The binder covers a mostly helical surface of barstar, the barnase inhibitor from Zymobacter palmae. This surface combines aliphatic and aromatic side chains with aspartates and arginines, and includes a short loop with accessible backbone. The binder is an antibody Fv.

Target sequence: MSIAIIEGKAIEKEKDVYVQVASQIDFGVGYGYNYHAFLDRLGYDLERPIHIVWKDHAVSKDVLGRDFDRLVDLMEQIKRDDERFCPEGERFTFSLE

Starting design: VH: EVQLVESGGGLVQPGGSLRLSCAASGYTYTIRGIHWVRQAPGKGLEWIGGIHHRNFGTIFSPKFKGRFTISADTSKNTAYLQMNSLRAEDTAVYYCARTHPIGMLPYWGQGTLVTVSS VL: DIQMTQSPSSLSASVGDRVTITCRASSSVNSNLLHWYQQKPGKAPKLLIYSYDYLESGVPSRFSGSRSGTDFTLTISSLQPEDFATYYCQQSNDLTTFGQGTKVEIK

A model of the two together, with the target as the first chain:
């Protein structure tokens, strides 16, 4: 199980999310620390299971606004895709705290 | 750097079958979610279906379910569209595209023409 | 499934014109799952805008997207010669469907 914790109070820009997650889960060489690279790693490249916890997410939402909503929707789509195509215990999941 | 190349198009008679290939390449490229989209001459884009690379599960537009199948060979980084019981209205350029988890299609092949005619 | 209806089907415009294209969904669509493509004759479609208003890398800032309810709009603020093309919306909320396309032609 690969687990990453996003410290929501430390998020000042979208890239901070990409940096924090990649410091805790090996995203491999050539990772670009941007929206598309993050999605490719989480959605396709990384082995399951994976869990992301976004602590103090309301603080991040206030800072990131619509970009926060987009990232949460991204993770929700990956989670739903895994529920459709992957067995339980081999899925991407996340929680907002 | 992501490149998709379709092949296998050509002339086929009504009732015939044809298999299209979508070969993928790039530095860190592996076959991922591949979707097929077609475009009849002078017409719009029509989504056919897609395949998930992890377990090869497929999804289809209801219009194509039963006549078309999608498969992949990870050792060749290639996805396939098998088309059966072809009709004149299946004449189109067939594109493969790599999907993204939110369902957008940022990478497309050049397309391959299928002509169904006697 | 969700039907996407584009309007107009075609339009004629001059360089420098403001162009708007509308795509209406038959039922509710998560706006983050609505995307826009540009296609020139003989070429594959090119992703232009994703999640209704985020520009893909390399897309000029004269392109923008917006939404109101089930209506999504692509705007070109000042049409350039390279913008004469056909534009498609795509929803990915429930399966995938494209709008029928809007051809932008030289007046």

All structures and binding effects described here come from computation, and none has been measured. Binder residues carry the prefix H: (heavy chain) or L: (light chain), and target residues have no prefix. Numbering is sequential along each chain.

In the starting model, CDR-H3 lies against L39, G43, Y44, L74 and I78. CDR-H2 meets the backbone of Y44 and L46 and the region around F85, while the light chain reaches Y35, H36 and the helix from R66 to Q77. Each candidate is built from, and compared with, the best design so far, called the baseline.

Candidate 1 is H:I102->E/L:Y52->N. In the baseline, H:I102 rests against L74 and L:Y52 grazes R66. The candidate is predicted to bind worse and is set aside. Its placement on the target is too uncertain to assign contacts. A carboxylate beside a leucine is a plausible cost, although the two substitutions cannot be separated.

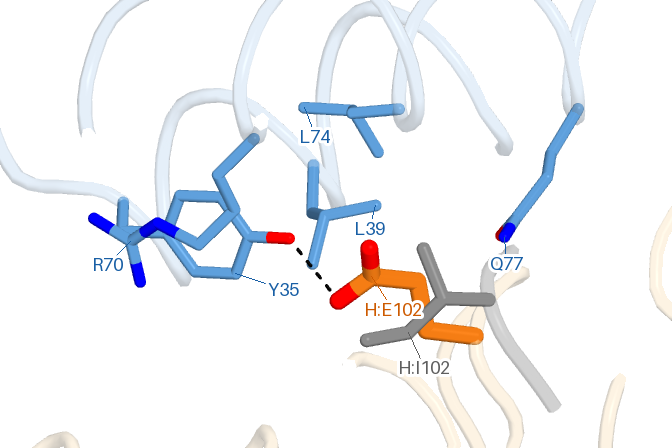
H:I102->E, with the old side chain in gray, the new one in orange and target residues Y35, L39, R70, L74 and Q77 in blue. Only one of the repeated predictions is pictured each time, with dashes for its possible hydrogen bonds; the text goes by what most predictions agree on, which may be fewer bonds.

Candidate 2 carries H:H100->D/L:N93->Y. The histidine lies against L39, and the asparagine has no lasting contact. The predicted effect is positive, and both substitutions enter the baseline. H:D100 keeps the L39 contact and adds a hydrogen bond from its backbone to Y44, while L:Y93 just reaches R80. A better-seated CDR-H3 may be responsible, but the tyrosine could also contribute.

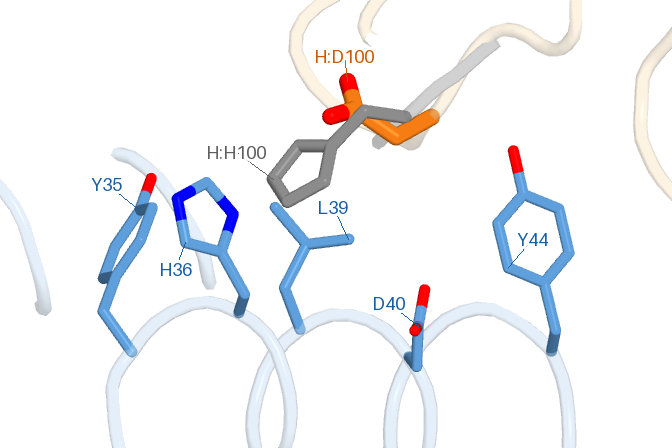
H:H100->D with target residues Y35, H36, L39, D40 and Y44.

In candidate 3, H:N55->D/H:I102->R, the original asparagine contacts F85 and hydrogen-bonds to its backbone, and the isoleucine touches L74. This design is expected to be a much weaker binder, so the baseline stands. No reliable bound arrangement emerges. Arginine may fit poorly beside L74, as glutamate might, and an aspartate side chain cannot donate a hydrogen bond as asparagine can.

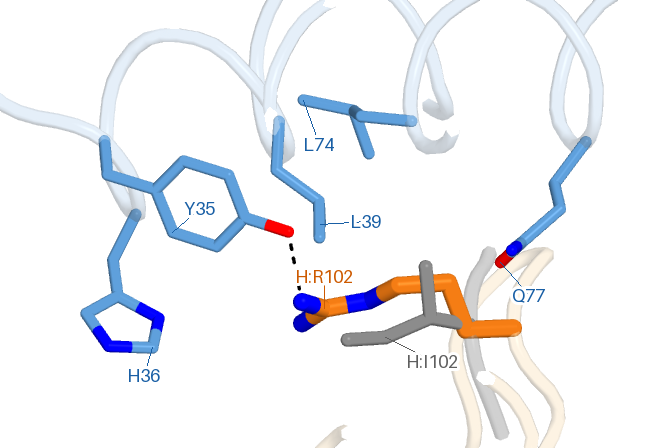
H:I102->R with target residues Y35, H36, L39, L74 and Q77.

Candidate 4, H:P101->R/L:Y93->H, replaces a proline nestled against L39, Y44 and I78 and a tyrosine that skims R80. It is far inferior by the score and is dropped. The model cannot position it with confidence. The likelier cause is a long, charged side chain where a compact ring meets nonpolar surface, perhaps compounded by lost loop rigidity, though the histidine is not tested alone.

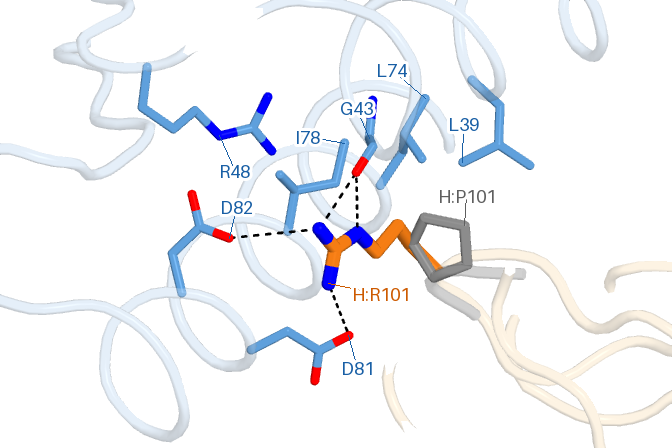
H:P101->R with target residues including L39, G43, L74 and I78.

Candidate 5 introduces H:R54->S/L:N32->Q. H:R54 hydrogen-bonds to the G43 backbone, forms a salt bridge with D82, and touches C86 and the like-charged R48. L:N32 hydrogen-bonds to R66 and contacts D73. The pair is expected to reduce affinity sharply and is not kept. There is no dependable model of the new contacts, but serine is probably too short to span the arginine's partners.

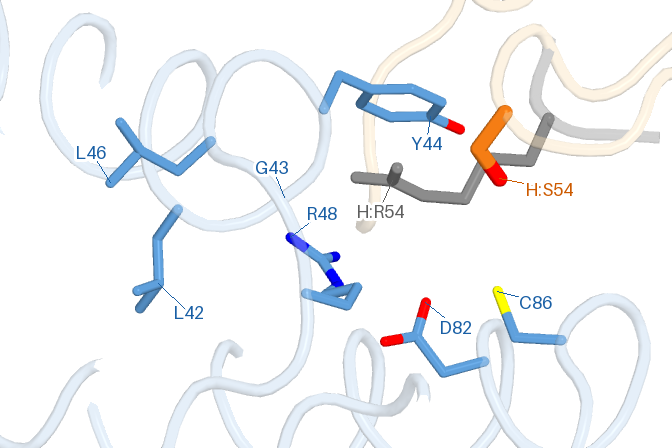
H:R54->S with target residues including G43, R48, D82 and C86.

Candidate 6 is L:Y54->L/L:Y93->N. L:Y54 lies against R66 and R70 and hydrogen-bonds to D67 and to the backbone of R66 and D67, whereas L:Y93 only brushes R80. The predicted effect is negative, and both tyrosines stay. L:L54 retains only the R70 contact, L:N93 still brushes R80, and neighboring hydrogen bonds to R66 and R70 disappear. Thinning of this polar network may explain the result.

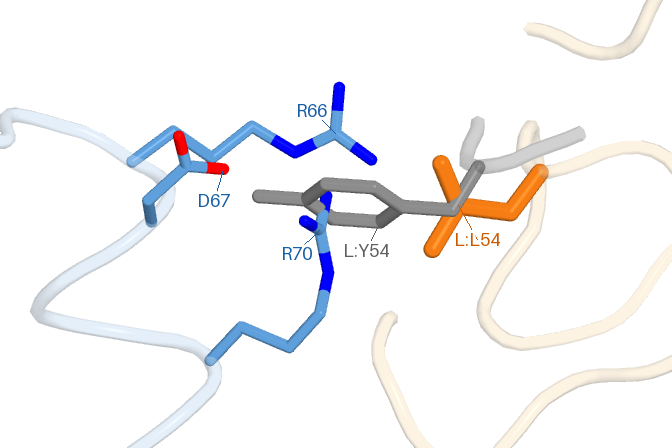
L:Y54->L with target residues R66, D67 and R70.

Candidate 7, L:Y50->T/L:Y54->D, changes the same tyrosine beside R66, D67 and R70, along with a framework tyrosine that contacts Y35 and H36 and hydrogen-bonds to R70. Predicted binding is about the same, and the baseline is retained. L:T50 makes no steady contact, but L:D54 forms a salt bridge with R70. That charge pair, unavailable to leucine, may offset the loss of the rings.

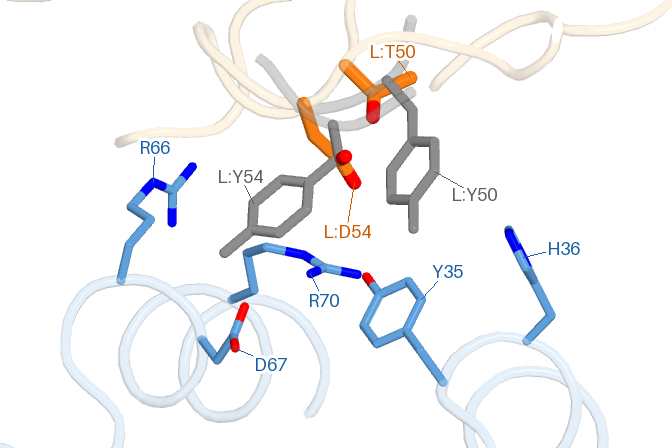
L:Y50->T/L:Y54->D with target residues Y35, H36, R66, D67 and R70.

In candidate 8, H:D100->M/L:N30->K, the outgoing aspartate touches L39 and bonds through its backbone to Y44, and the asparagine grazes D73 and Q77. The candidate is level with the baseline by the score and is not adopted. H:M100 keeps the L39 contact without the hydrogen bond, and L:K30 has no stable partner. A negative charge at H:100 therefore seems dispensable.

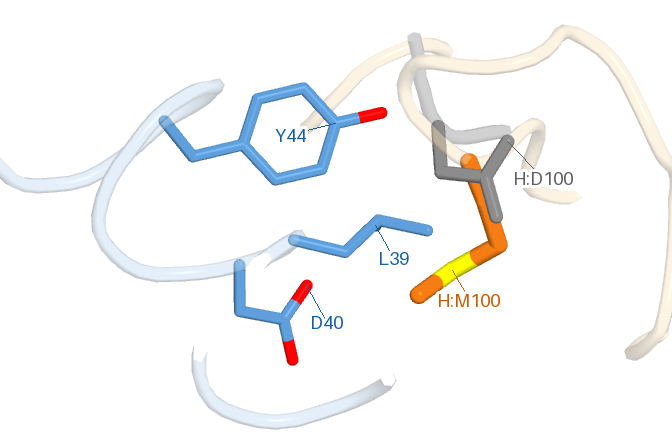
H:D100->M with target residues L39, D40 and Y44.

Candidate 9 carries H:Y29->W/H:D100->G. H:Y29 has no persistent contact, while H:D100 engages L39 and Y44. This design is expected to be a weaker binder and is discarded. H:W29 only skims D45, H:G100 leaves L39 and scarcely reaches Y44, and H:R32 loses its contacts with D40, Y44 and D45. Since methionine is tolerated, H:100 may need a side chain to meet L39 or restrain the loop, though tryptophan could share the blame.

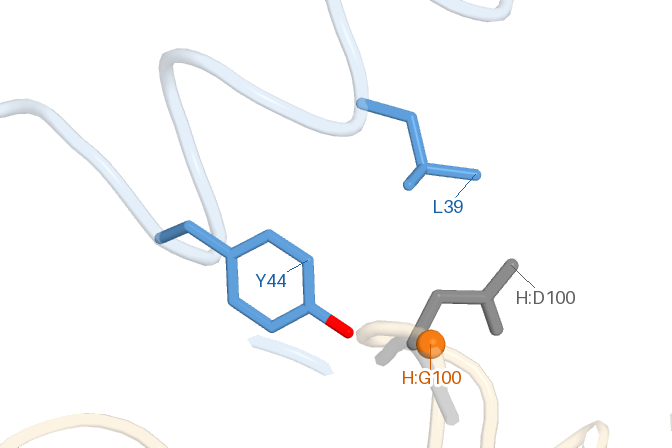
H:D100->G with target residues L39 and Y44.

Candidate 10, H:H53->Y/H:R54->S, alters two neighbors that both hydrogen-bond to the G43 backbone. The histidine also touches Y44, and the arginine R48, D82 and C86. The candidate is predicted to bind worse and is not carried forward. H:Y53 lies against G43, Y44 and D81, while H:S54 merely grazes F85. The added packing apparently fails to replace the backbone hydrogen bonds and the D82 salt bridge.

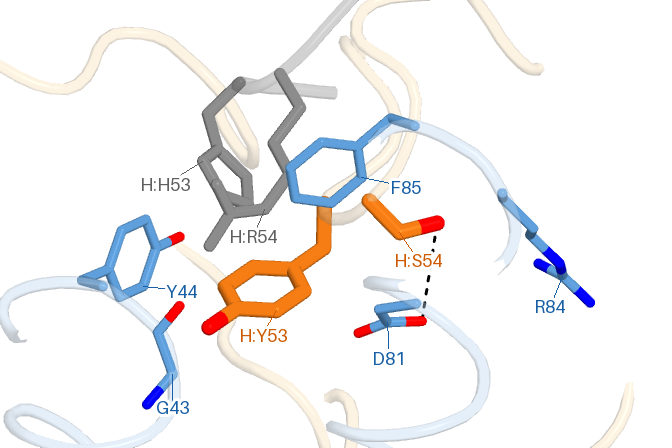
H:H53->Y/H:R54->S, with the old binder overlaid on the new pose and target residues G43, Y44, D81, R84 and F85 drawn.

Candidate 11 is H:H53->N/L:Y50->R. H:H53 engages the G43 backbone and Y44, and L:Y50 engages Y35, H36 and R70. The predicted effect is strongly negative, leaving the baseline as it is. H:N53 keeps Y44 but loses the hydrogen bond. L:R50 still touches Y35 and H36 but brings its charge close to R70. Because threonine is tolerated there in candidate 7, repulsion is a likelier cost than removal of the ring, and the lost G43 bond may add to it.

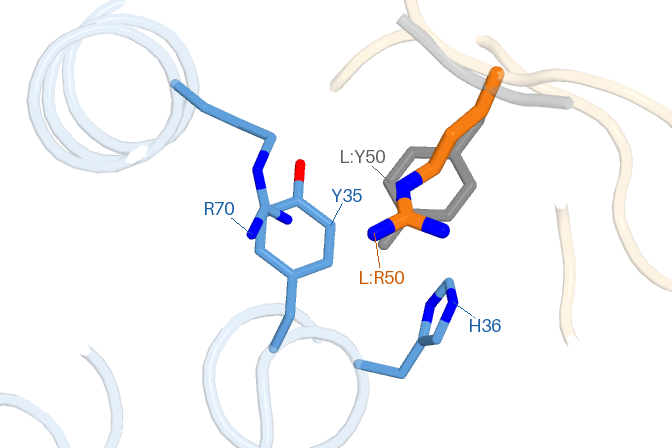
L:Y50->R with target residues Y35, H36 and R70.

Candidate 12 introduces H:H52->Y/L:L33->P. The histidine hydrogen-bonds to D81 and lies against D81 and F85, and the leucine contacts Q77. The pair is expected to enhance affinity and joins the baseline. H:Y52 hydrogen-bonds to D82 and meets F85 and C86, while L:P33 hardly reaches Q77. H:R54 gives up its D82 salt bridge and gains a bond to the L46 backbone. The longer aromatic side chain may suit this helix end better, although an effect of proline on CDR-L1 cannot be excluded.

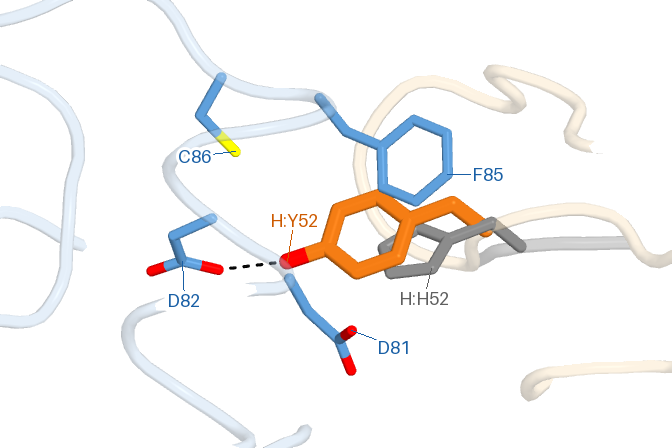
H:H52->Y with target residues D81, D82, F85 and C86.

In candidate 13, H:T99->R/L:N32->S, the original threonine bonds through its backbone to Y44, and the asparagine now only brushes D73. This design is predicted to bind better and becomes the baseline. Both new residues repeat the old contacts, so their own interactions do not explain the gain. Elsewhere, H:Y52 adds contacts with D81 and the D82 backbone, H:H53 settles against G43, and H:R32 releases Y44 and D45.

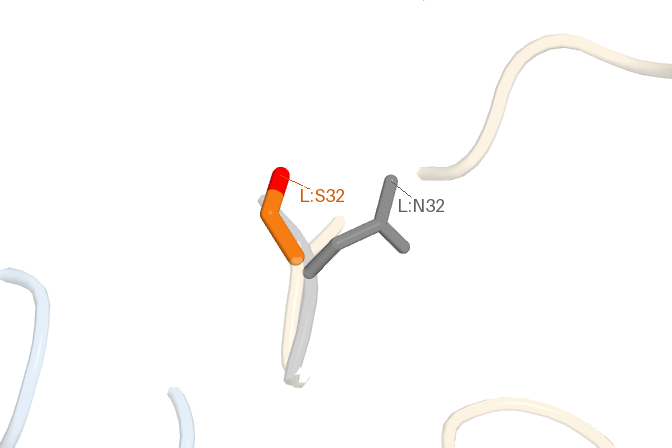
L:N32->S, with no target residue near enough to be drawn.

Candidate 14 carries H:I102->L/L:T96->W. H:I102 now touches L39, D73 and L74, and L:T96 has no regular partner. Expected affinity is essentially unchanged, and neither substitution is kept. H:L102 holds D73 and L74 but not L39, and L:W96 lightly touches Q77 and D81. Leucine probably preserves the nonpolar fit that the charged replacements lack.

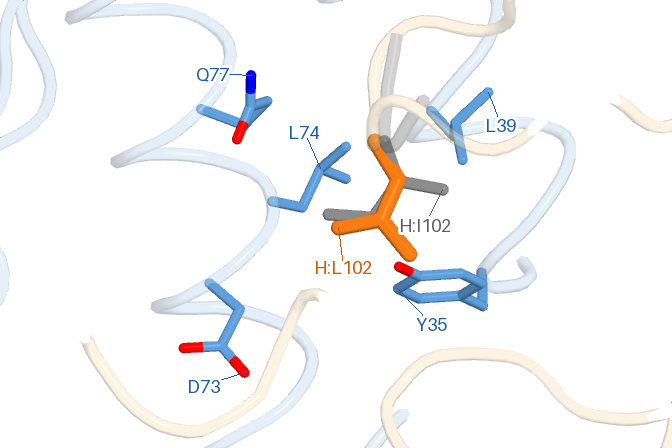
H:I102->L with target residues Y35, L39, D73, L74 and Q77.

Candidate 15, H:T30->V/H:I102->L, replaces a threonine without steady contacts and the same isoleucine beside L39, D73 and L74. The predicted effect is neutral, and the baseline stands. H:V30 finds no lasting partner, and H:L102 contacts only L74. With a different companion substitution, leucine again appears to be an adequate stand-in.

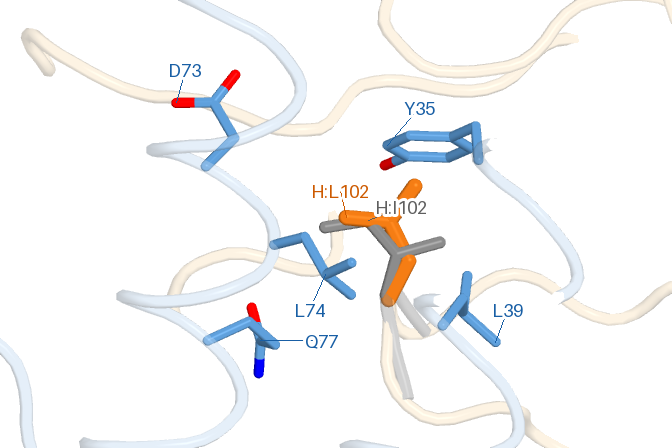
H:I102->L in candidate 15, with target residues Y35, L39, D73, L74 and Q77.

Candidate 16 is H:R54->G/L:S51->R. H:R54 lies against G43 and R48 and hydrogen-bonds to the backbone of Y44 and L46, while the L:S51 backbone bonds to R66. The candidate is inferior by the score and is set aside. H:G54 has no stable contact, whereas L:R51 touches D69 and R70 and forms a salt bridge with D73. Losing the hold on the target loop probably outweighs these additions, consistent with both serine variants at H:54.

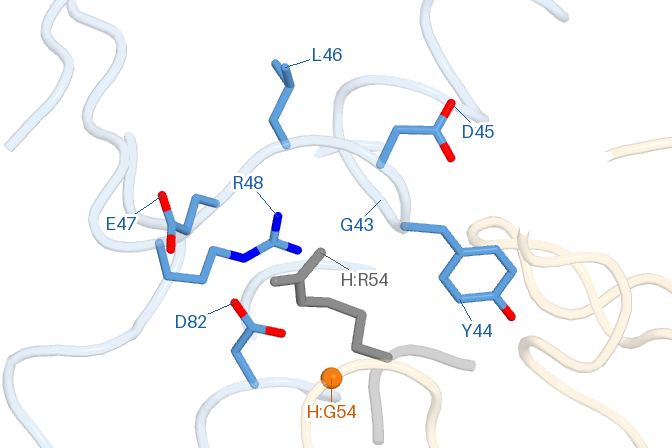
H:R54->G with target residues including G43, Y44, L46, R48 and D82.

The best design overall is candidate 13, which differs from the start by H:H52->Y/H:T99->R/H:H100->D/L:N32->S/L:L33->P/L:N93->Y. It is expected to be a much stronger binder than the starting design, and its interface is modelled with confidence. The substitutions arrive in pairs, so their individual shares are unknown.

Final design: VH: EVQLVESGGGLVQPGGSLRLSCAASGYTYTIRGIHWVRQAPGKGLEWIGGIYHRNFGTIFSPKFKGRFTISADTSKNTAYLQMNSLRAEDTAVYYCARRDPIGMLPYWGQGTLVTVSS VL: DIQMTQSPSSLSASVGDRVTITCRASSSVNSSPLHWYQQKPGKAPKLLIYSYDYLESGVPSRFSGSRSGTDFTLTISSLQPEDFATYYCQQSYDLTTFGQGTKVEIK

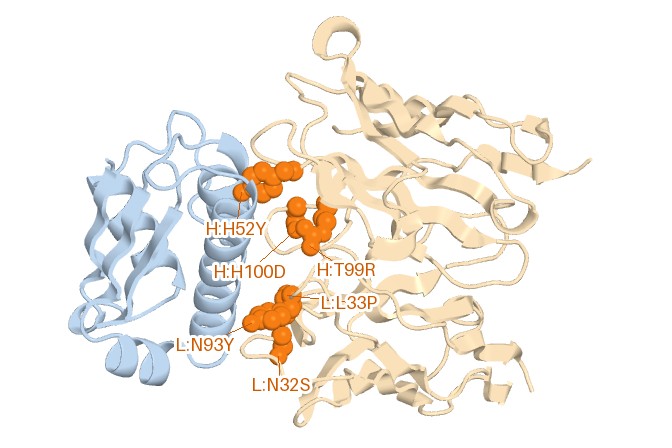
The whole final complex, with the target in pale blue, the binder in pale orange and side chains that differ from the start as orange spheres.

For this target, the predictions favor a nonpolar center: proline at H:101 against L39, G43, Y44 and I78, and isoleucine or leucine at H:102 against L74. Beside them, H:100 does best with a side chain that reaches L39, with aspartate and methionine about equal. In CDR-H2 they favor hydrogen bonds to the target backbone, from H:H53 to G43, H:R54 to Y44 and L46, and H:N55 to F85, together with a tyrosine at H:52 that meets D82 and F85. Arginine appears preferable at H:54 despite the nearby R48.

On the light chain, the models favor tyrosines or acidic residues facing R66 and R70, as at L:Y50, L:Y52, L:D53 and L:Y54, and the final design also places L:Y93 against R80. With the caution that all the evidence comes from paired substitutions, the predictions disfavor charged residues at H:101 and H:102, glycine at H:100, small residues at H:54, leucine at L:54 and a positive charge at L:50.